The target was a DNA-binding transcriptional regulator of the IscR family (residues unprefixed): MNDRHFTISMHILTLLAKNLDQWLPSAYIAGSLNLNPVIIRTALSKLQKQGFIETKEGKNGGSRLVRSPEKILLSEIYLSVYNQTSIGKLLPSPNPECCVGKKINQNISELNLCIEKVVFKQLEGVTLQDFSMKF

The starting binder was an antibody Fv (heavy chain H:, light chain L:, each numbered sequentially): VH: QVQLVQSGAEVKKPGASVKVSCKASGYTLTDYFMNWVRQAPRQGLEWMGMINPYNGKTRYAQKFKDRVTMTRDTSTSTVYMELSSLRSEDTAVYYCARQRGTSPGFPVIAYWGQGTLVTVSS VL: DIVMTQTPLSLSVTPGQPASISCRSSESLQSLRELLPLYWYLHKPGQPPQLLIYLSPINASGVPDRFSGSGSGTDFTLKISRVEAEDVGVYYCMQATQLPLTFGGGTKVEIK

Folding the sequences together gives this model.
């Protein structure tokens, strides 16, 4: 479940939320996360494609939010940057002649759905502004 | 409370243009994308496009791309949809509808205006 | 463009009985963390459309549990476990996997 993509996105978006009236240079962002610049560039590209940030090239360029952090839900960020299920992937070909193998994928899918609904509903109640106020 | 109040019904001749307004209250206009959806008589709902009121950028359904213009006036908290070169098949109820979230990739259209009937007749 | 096809075109239901509405997409809809970019709306005469289900199967705020969404791939269903008089109207599915957003043709639900 837990890779760093969500945390990287949250860190970047929090920096932008705390600097709303500025174009924040990618070098500043990379320095704050203390991560490989390729990782930062990839993350910024994804956030722009998903409609959270805009970028401006040039000497005075950088990144900024396209909307108020009070109106960006953590659930939106979660859906945009996660690509893995909460619990586990389904098996490709469990044995259908076994009573467990026959139903395991269906039952795990129902469990995954139940958990993802709870996660989404929890994150839907929290804004980027709410999160950013912790810093 | 979020409210979207649209301009009144209009009767137009073929070839004319119509501009429908949608005044937003209960929130800051620039925080959310606004969509336009229409419904012709005895037809289903049809998405026309959306505008980001923060920067004025638009995305239009290909069917309407050459005839539709969506704009906003942030000082009056109003968005506009203008449809030109009207035809009889453009007779419909036109709705503005606000997204719940901020991302165009995950539109949750939750708040709708009351609708504006546009009748195109000779 | 993704074509959304609904069946049936209309339903006449005895109050208290279940109803089921089918929606089929021309392309498979990709799930987002088990949630679908698939929505259900109820459109009553004289009112704007009302959101029932978003990111199927999540019920919108204030929508009772007798409404439930299900399905995956290309086949989706809205179920009403017990139809009440207030449920009368036209139901629409909508996909948001890609632009343009596209709606099904609608299913009219009536009380008999």
């Amino acid at each position: 479940m837990n890779d760093r993509h969500f945390t990287i996105s949250m860190h970047i978006l929090t920096l932008l939320a705390k600097n709303l009236d500025q174009w924040l240079p990618s070098a500043y962002i990379a320095g704050s996360l203390n991560l490989n610049p390729v990782i930062i560039r990839t993350a910024l590209s994804k956030l722009q494609k998903q409609g959270f940030i805009e970028t401006k090239e040039g000497k005075n360029g950088g990144s900024r939010l396209v909307r108020s952090p009070e109106k960006i839900l953590l659930s939106e960020i979660y859906l945009s940057v996660y690509n893995q299920t909460s619990i586990g992937k389904l098996l490709p070909s469990p044995n259908p002649e076994c009573c467990v193998g026959k139903k395991i994928n269906q039952n795990i899918s129902e469990l995954n759905l139940c958990i993802e609904k709870v996660v989404f509903k929890q994150l839907e109640g929290v804004t980027l502004q709410d999160f950013s106020m912790k810093f | 409370q979020v409210q979207l109040v649209q301009s009144g019904a209009e009767v137009k001749k073929p070839g004319a243009s119509v501009k429908v307004s949608c005044k937003a209250s209960g929130y800051t206009l620039t925080d959310y994308f606004m969509n336009w959806v229409r419904q012709a008589p005895r037809q289903g709902l049809e998405w026309m496009g959306m505008i980001n009121p923060y920067n004025g950028k638009t995305r239009y359904a290909q069917k309407f791309k050459d005839r539709v213009t969506m704009t906003r006036d942030t000082s009056t908290s109003t968005v506009y949809m203008e449809l030109s070169s009207l035809r009889s098949e453009d007779t419909a109820v036109y709705y503005c509808a606000r997204q719940r979230g901020t991302s165009p990739g995950f539109p949750v259209i939750a708040y709708w205006g009351q609708g504006t009937l546009v009748t195109v007749s000779s | 463009d993704i074509v959304m096809t609904q069946t049936p075109l209309s339903l006449s239901v005895t109050p208290g009985q279940p109803a089921s509405i089918s929606c089929r997409s021309s392309e498979s809809l990709q799930s987002l963390r088990e949630l679908l970019p698939l929505y259900w709306y109820l459109h009553k005469p004289g009112q704007p459309p009302q959101l029932l289900i978003y990111l199927s199967p999540i019920n919108a705020s204030g929508v009772p549990d007798r409404f439930s969404g299900s399905g995956s791939g290309t086949d989706f269903t809205l179920k009403i476990s017990r139809v009440e008089a207030e449920d009368v109207g036209v139901y629409y599915c909508m996909q948001a996997t890609q632009l343009p957003l596209t709606f099904g043709g609608g299913t009219k639900v009536e009380i008999k």

All structures and binding outcomes here were predicted, and none was measured.

## Round 1: H:106 and L:54

The edits H:Phe106 to Ile and L:Tyr54 to Arg left predicted affinity about the same, so the starting design remained the reference. In CDR-H3, the isoleucine kept the contact with Leu79 and exchanged Ser80 for Glu76. The framework tyrosine had lain against Phe120 and hydrogen-bonded to Lys121 and Glu124. Arginine replaced all this with a salt bridge to Glu124, which may have compensated.

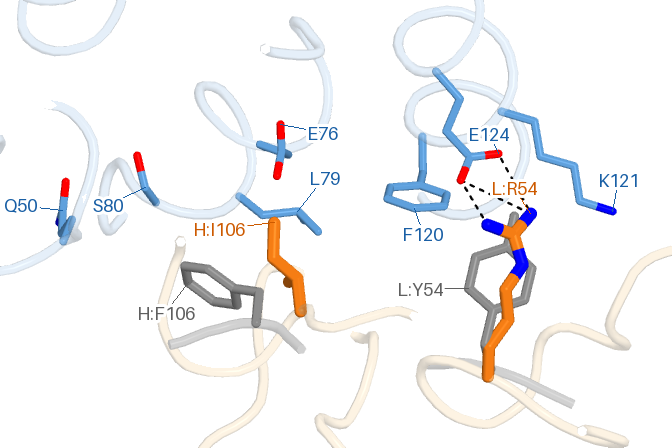
L:Tyr54 to Arg and H:Phe106 to Ile (old side chains gray, new orange), with target residues Leu79, Phe120 and Glu124 in blue. Here and below, any dashes link polar atoms that lie close in one sampled model; the text goes by what most predictions agree on, which may be fewer bonds.

## Round 2: L:32 and L:54

Carrying L:Leu32 to Phe and L:Tyr54 to Met, the binder was predicted to attach far less firmly. No reliable pose emerged. Methionine lacks the polar groups that tyrosine and arginine offered Glu124, though a bulky ring at L:32, where leucine had only grazed Leu79, could equally have been responsible.

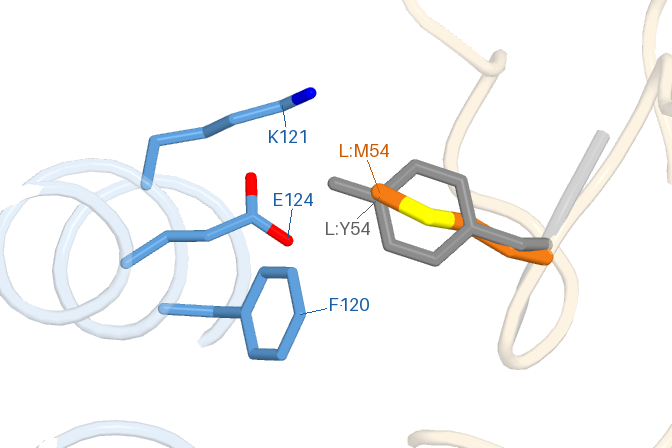
L:Tyr54 to Met, beside Phe120, Lys121 and Glu124.

## Round 3: L:33 and L:58

With L:Arg33 to His and L:Ile58 to Phe included, the binder was expected to outbind the reference, and it took over that role. In CDR-L1, histidine gave up arginine's hydrogen bond to the Gln84 backbone but bonded to Tyr78 and Asn83, nestling against Tyr78, Leu79 and Glu116. In CDR-L2, isoleucine had reached only Phe120, whereas the broader phenylalanine also covered Lys117 and Lys121 on the same helix. Either edit could have supplied the gain.

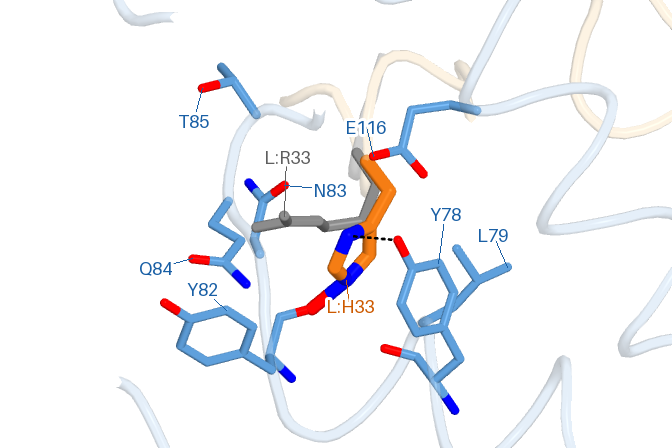
L:Arg33 to His, among Tyr78, Leu79, Asn83, Gln84 and Glu116.

## Round 4: H:103 and L:34

The edits H:Ser103 to Lys and L:Glu34 to Gly lowered modelled affinity and were dropped. Lysine reached Gln50 and Ser80, but the serine's backbone hydrogen bond to Glu76 disappeared, and neighboring H:Thr102 lost contacts too. Glycine removed the glutamate's packing against Asn112, Leu113 and Glu116, so both loops plausibly paid a price.

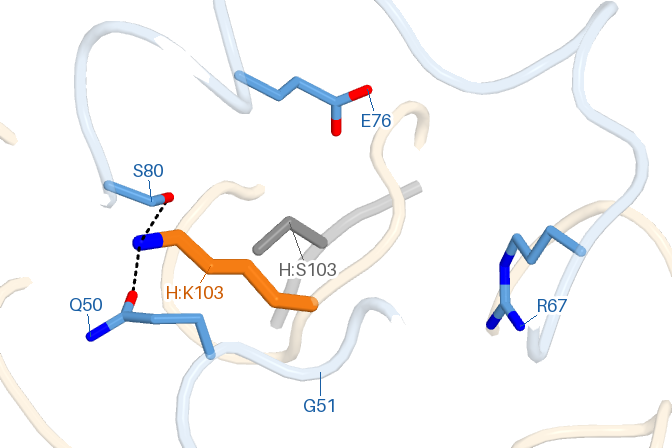
H:Ser103 to Lys, near Gln50, Glu76 and Ser80.

## Round 5: H:101 and L:35

Carrying H:Gly101 to Ser and L:Leu35 to Phe, the binder was computed to hold less firmly than the reference. Phenylalanine added Leu79 and Glu116 to leucine's contact with Phe120. Serine, like glycine, hardly reached Glu76, but H:Ser103 lost its backbone bond to that residue. Perhaps the loop needed glycine's conformational freedom.

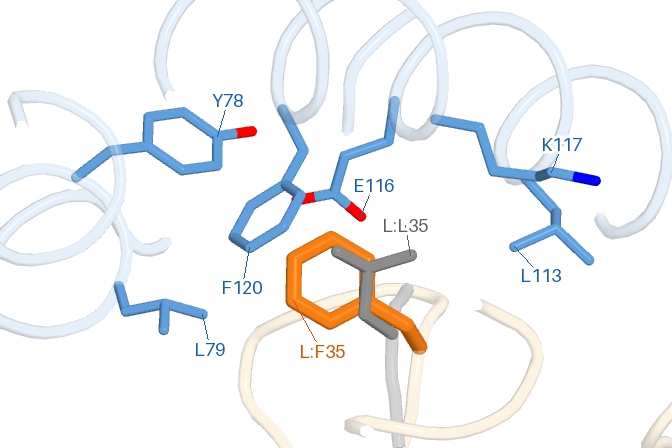
L:Leu35 to Phe, with Leu79, Glu116 and Phe120.

## Round 6: H:102 and L:32

With H:Thr102 to Val and L:Leu32 to Gly in place, the binder was predicted to outperform the reference, and both edits were carried forward. Valine has threonine's shape without its hydroxyl. It gave up polar contacts with Lys71 and Glu76, kept its backbone bond to Glu76, and settled against Gly51, Phe52, Val66 and Arg67, a largely nonpolar patch that probably suited it.

Position L:32 stayed peripheral, but next door L:His33 traded its hydrogen bonds with Tyr78 and Asn83 for bonds to Glu116 and the Leu79 backbone. The glycine may have let that loop reseat.

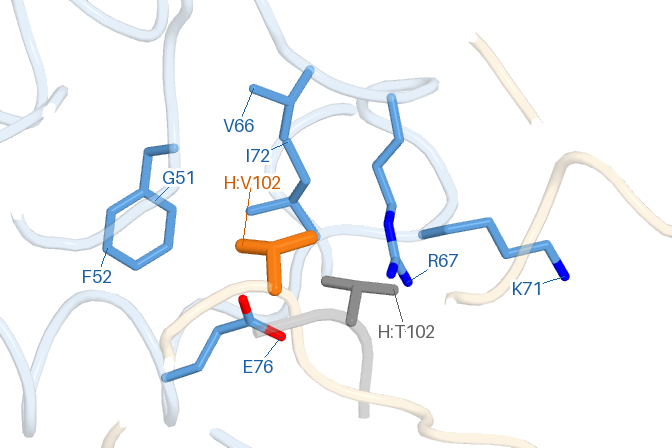
H:Thr102 to Val, among Gly51, Phe52, Val66, Arg67 and Glu76.

## Round 7: H:52 and H:54

The edits H:Asn52 to Tyr and H:Tyr54 to Val weakened predicted affinity and were discarded. Both cost CDR-H2 contacts: the asparagine's bond to the Val66 backbone went, as did the original tyrosine's bond to Asp21 and its packing on Val66 and Arg67. The salt bridge from H:Lys57 to Glu54 also broke, suggesting that the whole loop had loosened.

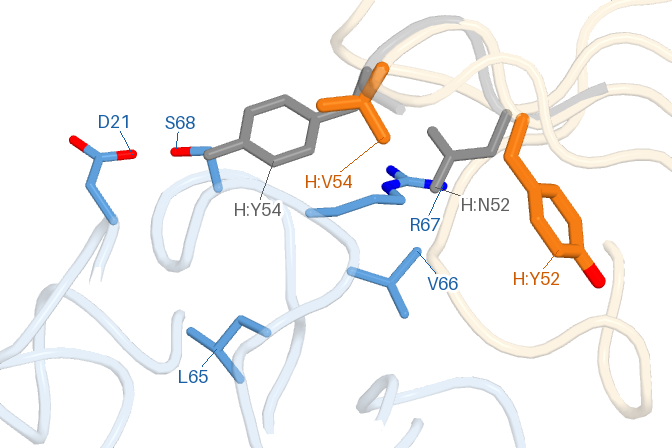
H:Tyr54 to Val and H:Asn52 to Tyr, near Asp21, Val66 and Arg67.

## Round 8: H:100 and L:34

Carrying H:Arg100 to Leu and L:Glu34 to Asp, the binder was expected to attach much more weakly, and it could not be placed with confidence. The arginine had lain against Leu73 and formed a salt bridge with Glu124, which leucine cannot make. The shorter aspartate may also have fallen short of Ser109, Asn112 and Leu113, where glutamate had rested.

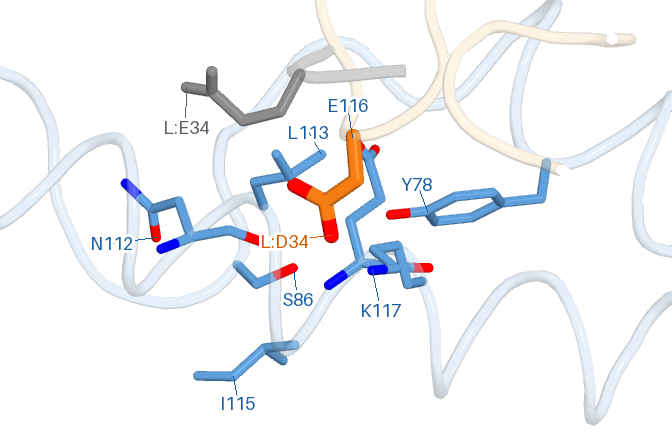
L:Glu34 to Asp, overlaid on the reference pose near Asn112, Leu113 and Glu116.

## Round 9: H:32 and H:106

With H:Tyr32 to Ile and H:Phe106 to Val included, the binder was predicted to underperform the reference. Position H:32 was marginal before and after. Valine still met Leu79, but L:Leu35 no longer did, so thinner coverage of that hydrophobic residue was one possible cause.

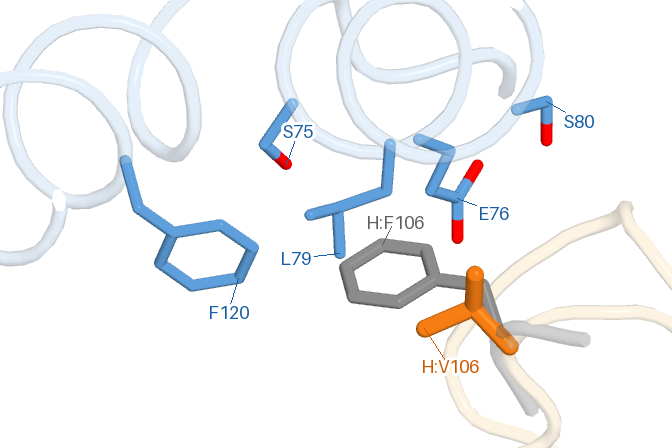
H:Phe106 to Val, beside Glu76, Leu79 and Ser80.

## Round 10: H:57 and H:100

The edits H:Lys57 to Leu and H:Arg100 to Ile sharply reduced computed affinity. Neither new side chain held a steady contact, and the salt bridges to Glu54 and Glu124 vanished. L:Leu35 and L:Leu55 also came away from Leu79. As in round 8, an aliphatic residue seemed a poor substitute for H:Arg100, although neither round isolated it.

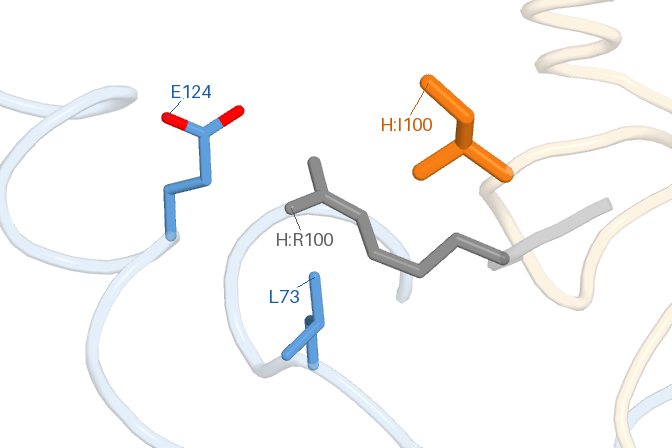
H:Arg100 to Ile, with Leu73 and Glu124.

## Round 11: H:101 and L:32

Carrying H:Gly101 to Glu and L:Gly32 to Asp, the binder was modelled as binding far less firmly, with no trustworthy pose. Both glycines had only brushed the target. A carboxylate at H:101 might have been repelled by Glu76, and either added side chain could have strained its loop.

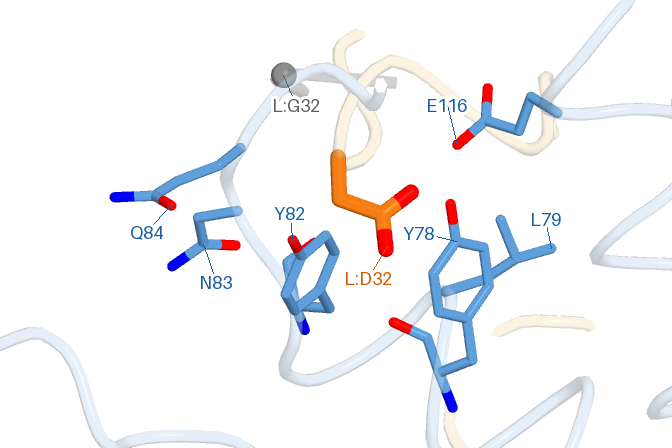
L:Gly32 to Asp, overlaid on the reference pose near Tyr82, Asn83 and Gln84.

## Round 12: H:54 and H:106

With H:Tyr54 to Trp and H:Phe106 to Tyr present, the binder was expected to outbind the reference, and it became the new one. Tryptophan gave up the hydrogen bond to Asp21 but spread across Leu65 as well as Val66 and Arg67, while H:Phe33 came off Arg67. Tyrosine at H:106 rested on Leu79 as phenylalanine had. The indole's wider surface was the more visible change, but the credit belonged to the pair.

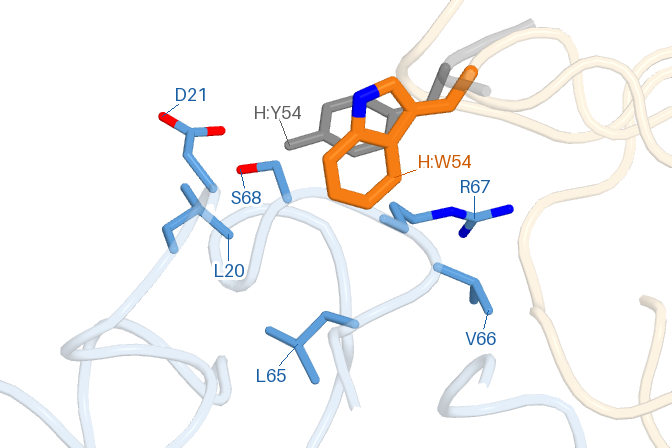
H:Tyr54 to Trp, near Asp21, Leu65, Val66 and Arg67.

## Round 13: H:54 and H:99

The edits H:Trp54 to Tyr and H:Gln99 to His compromised predicted affinity. The restored tyrosine left Leu65 and Arg67 and bonded to Glu54, apparently at the expense of H:Asn55 and H:Lys57, which both lost that partner. At H:99, histidine forfeited only a glancing contact with Arg67.

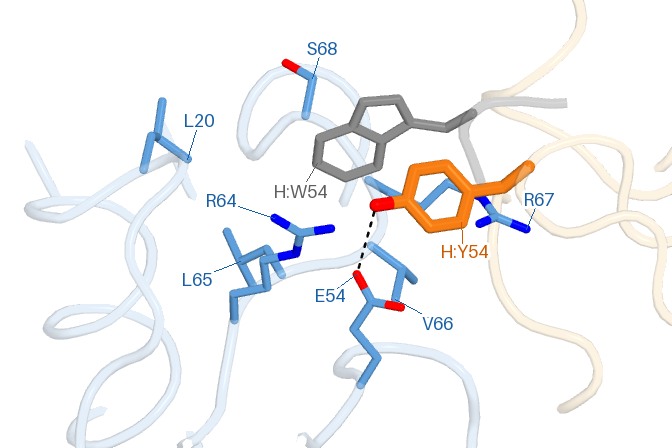
H:Trp54 to Tyr, with Glu54, Leu65, Val66 and Arg67.

## Round 14: H:54 and L:57

Carrying H:Trp54 to Tyr and L:Pro57 to Val, the binder was predicted to attach about as firmly as the reference, which stayed in place. Tyrosine retained only Val66 from the tryptophan's footprint, while valine added Leu113 to proline's contact with Lys117. A gain on the light chain may have offset a loss on the heavy chain.

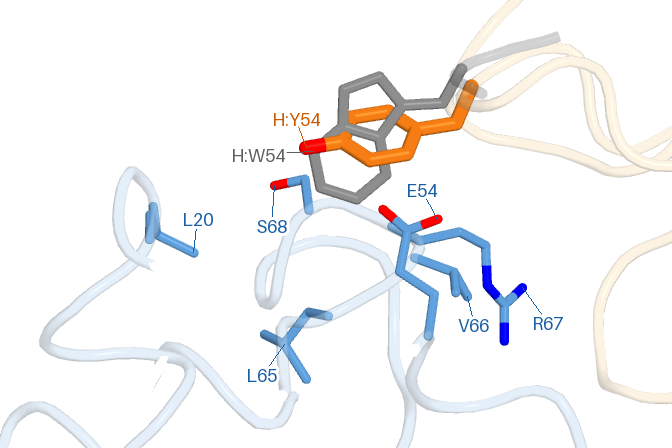
H:Trp54 to Tyr, beside Leu65, Val66 and Arg67.

## Round 15: H:54 and H:109

With H:Trp54 to Tyr and H:Ile109 to Leu included, the binder was expected to fall far short of the reference. Tyrosine again engaged Glu54, and H:Lys57 lost its salt bridge. The bonds from H:Asn52 to Val66 and H:Arg100 to Arg67 went too. Neither residue at H:109 made steady contact, so any effect there was probably indirect, and the contacts did not fully explain the size of the drop.

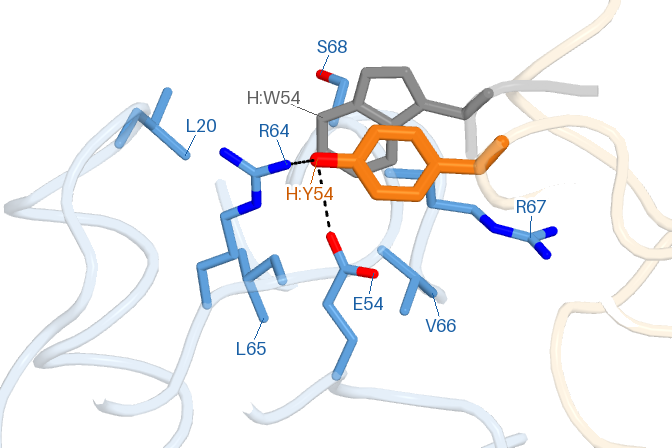
H:Trp54 to Tyr, near Glu54, Arg64, Val66 and Arg67.

## Round 16: H:54 and L:96

The edits H:Trp54 to Tyr and L:Ala96 to Gly lowered modelled affinity. Tyrosine kept Val66 but lost Leu65 and Arg67, and H:Ser103 let go of Glu76. Position L:96 in CDR-L3 stayed off the target in both designs, though its methyl group may have helped support the neighboring loops.

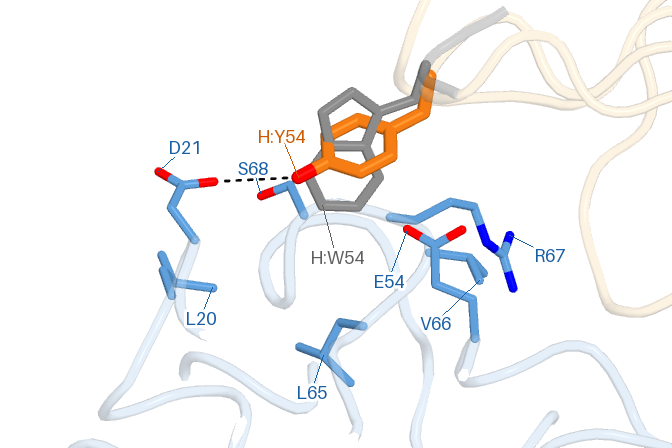
H:Trp54 to Tyr, with Asp21, Leu65, Val66 and Arg67.

## Round 17: H:102 and L:58

Carrying H:Val102 to Arg and L:Phe58 to Tyr, the binder was computed to attach far less firmly, and its placement was uncertain. A long, charged arginine probably fitted poorly where valine had sat against Gly51, Phe52 and Val66. A penalty from the new hydroxyl near Lys117, Phe120 and Lys121 could not be excluded.

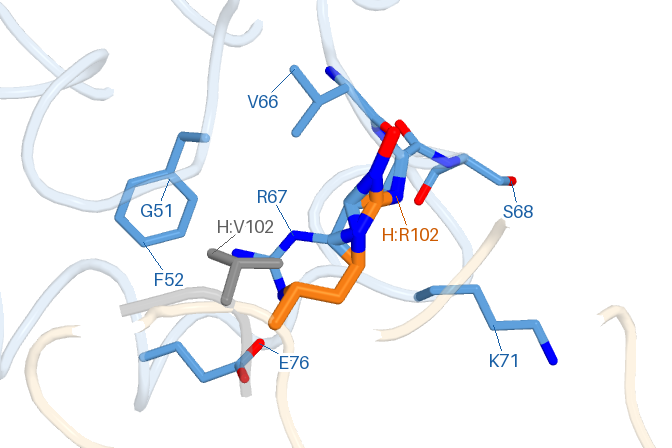
H:Val102 to Arg, among Gly51, Phe52, Val66 and Arg67.

## The final design

The round 12 design was the best overall, with predicted binding far better than the start. It carried H:Tyr54 to Trp, H:Thr102 to Val, H:Phe106 to Tyr, L:Leu32 to Gly, L:Arg33 to His and L:Ile58 to Phe.

Its sequence was: VH: QVQLVQSGAEVKKPGASVKVSCKASGYTLTDYFMNWVRQAPRQGLEWMGMINPWNGKTRYAQKFKDRVTMTRDTSTSTVYMELSSLRSEDTAVYYCARQRGVSPGYPVIAYWGQGTLVTVSS VL: DIVMTQTPLSLSVTPGQPASISCRSSESLQSGHELLPLYWYLHKPGQPPQLLIYLSPFNASGVPDRFSGSGSGTDFTLKISRVEAEDVGVYYCMQATQLPLTFGGGTKVEIK

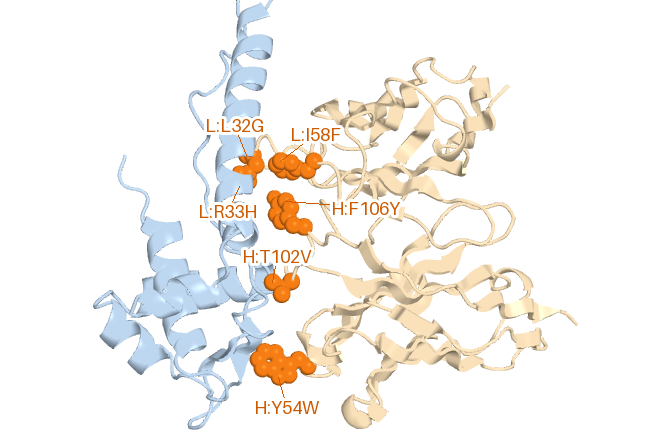
The final complex, with the target pale blue, the binder pale orange and the side chains that differ from the start as orange spheres.

On the heavy chain, the predictions favored a broad aromatic at H:54 over Leu65 to Arg67, a compact nonpolar residue at H:102 against Phe52 and Val66, and an aromatic at H:106 on Leu79. Around that packing, they favored keeping partners for the target's glutamates: H:Asn55 and H:Lys57 for Glu54, H:Arg100 for Glu124, and the backbone of H:102 and H:103 for Glu76.

On the light chain, they favored histidine at L:33 between Tyr78, Leu79 and Glu116, flanked by glycine at L:32 and glutamate at L:34. Phe120 was best covered by leucines at L:35 and L:55, phenylalanine at L:58, and a residue at L:54 able to bond with Glu124.

Because edits came in pairs, each single preference remained an inference. With that caution, the predictions argued against replacing the salt-bridging residues with aliphatic ones, adding a side chain at H:101, putting long basic residues at H:102 or H:103, and shrinking H:54 to valine.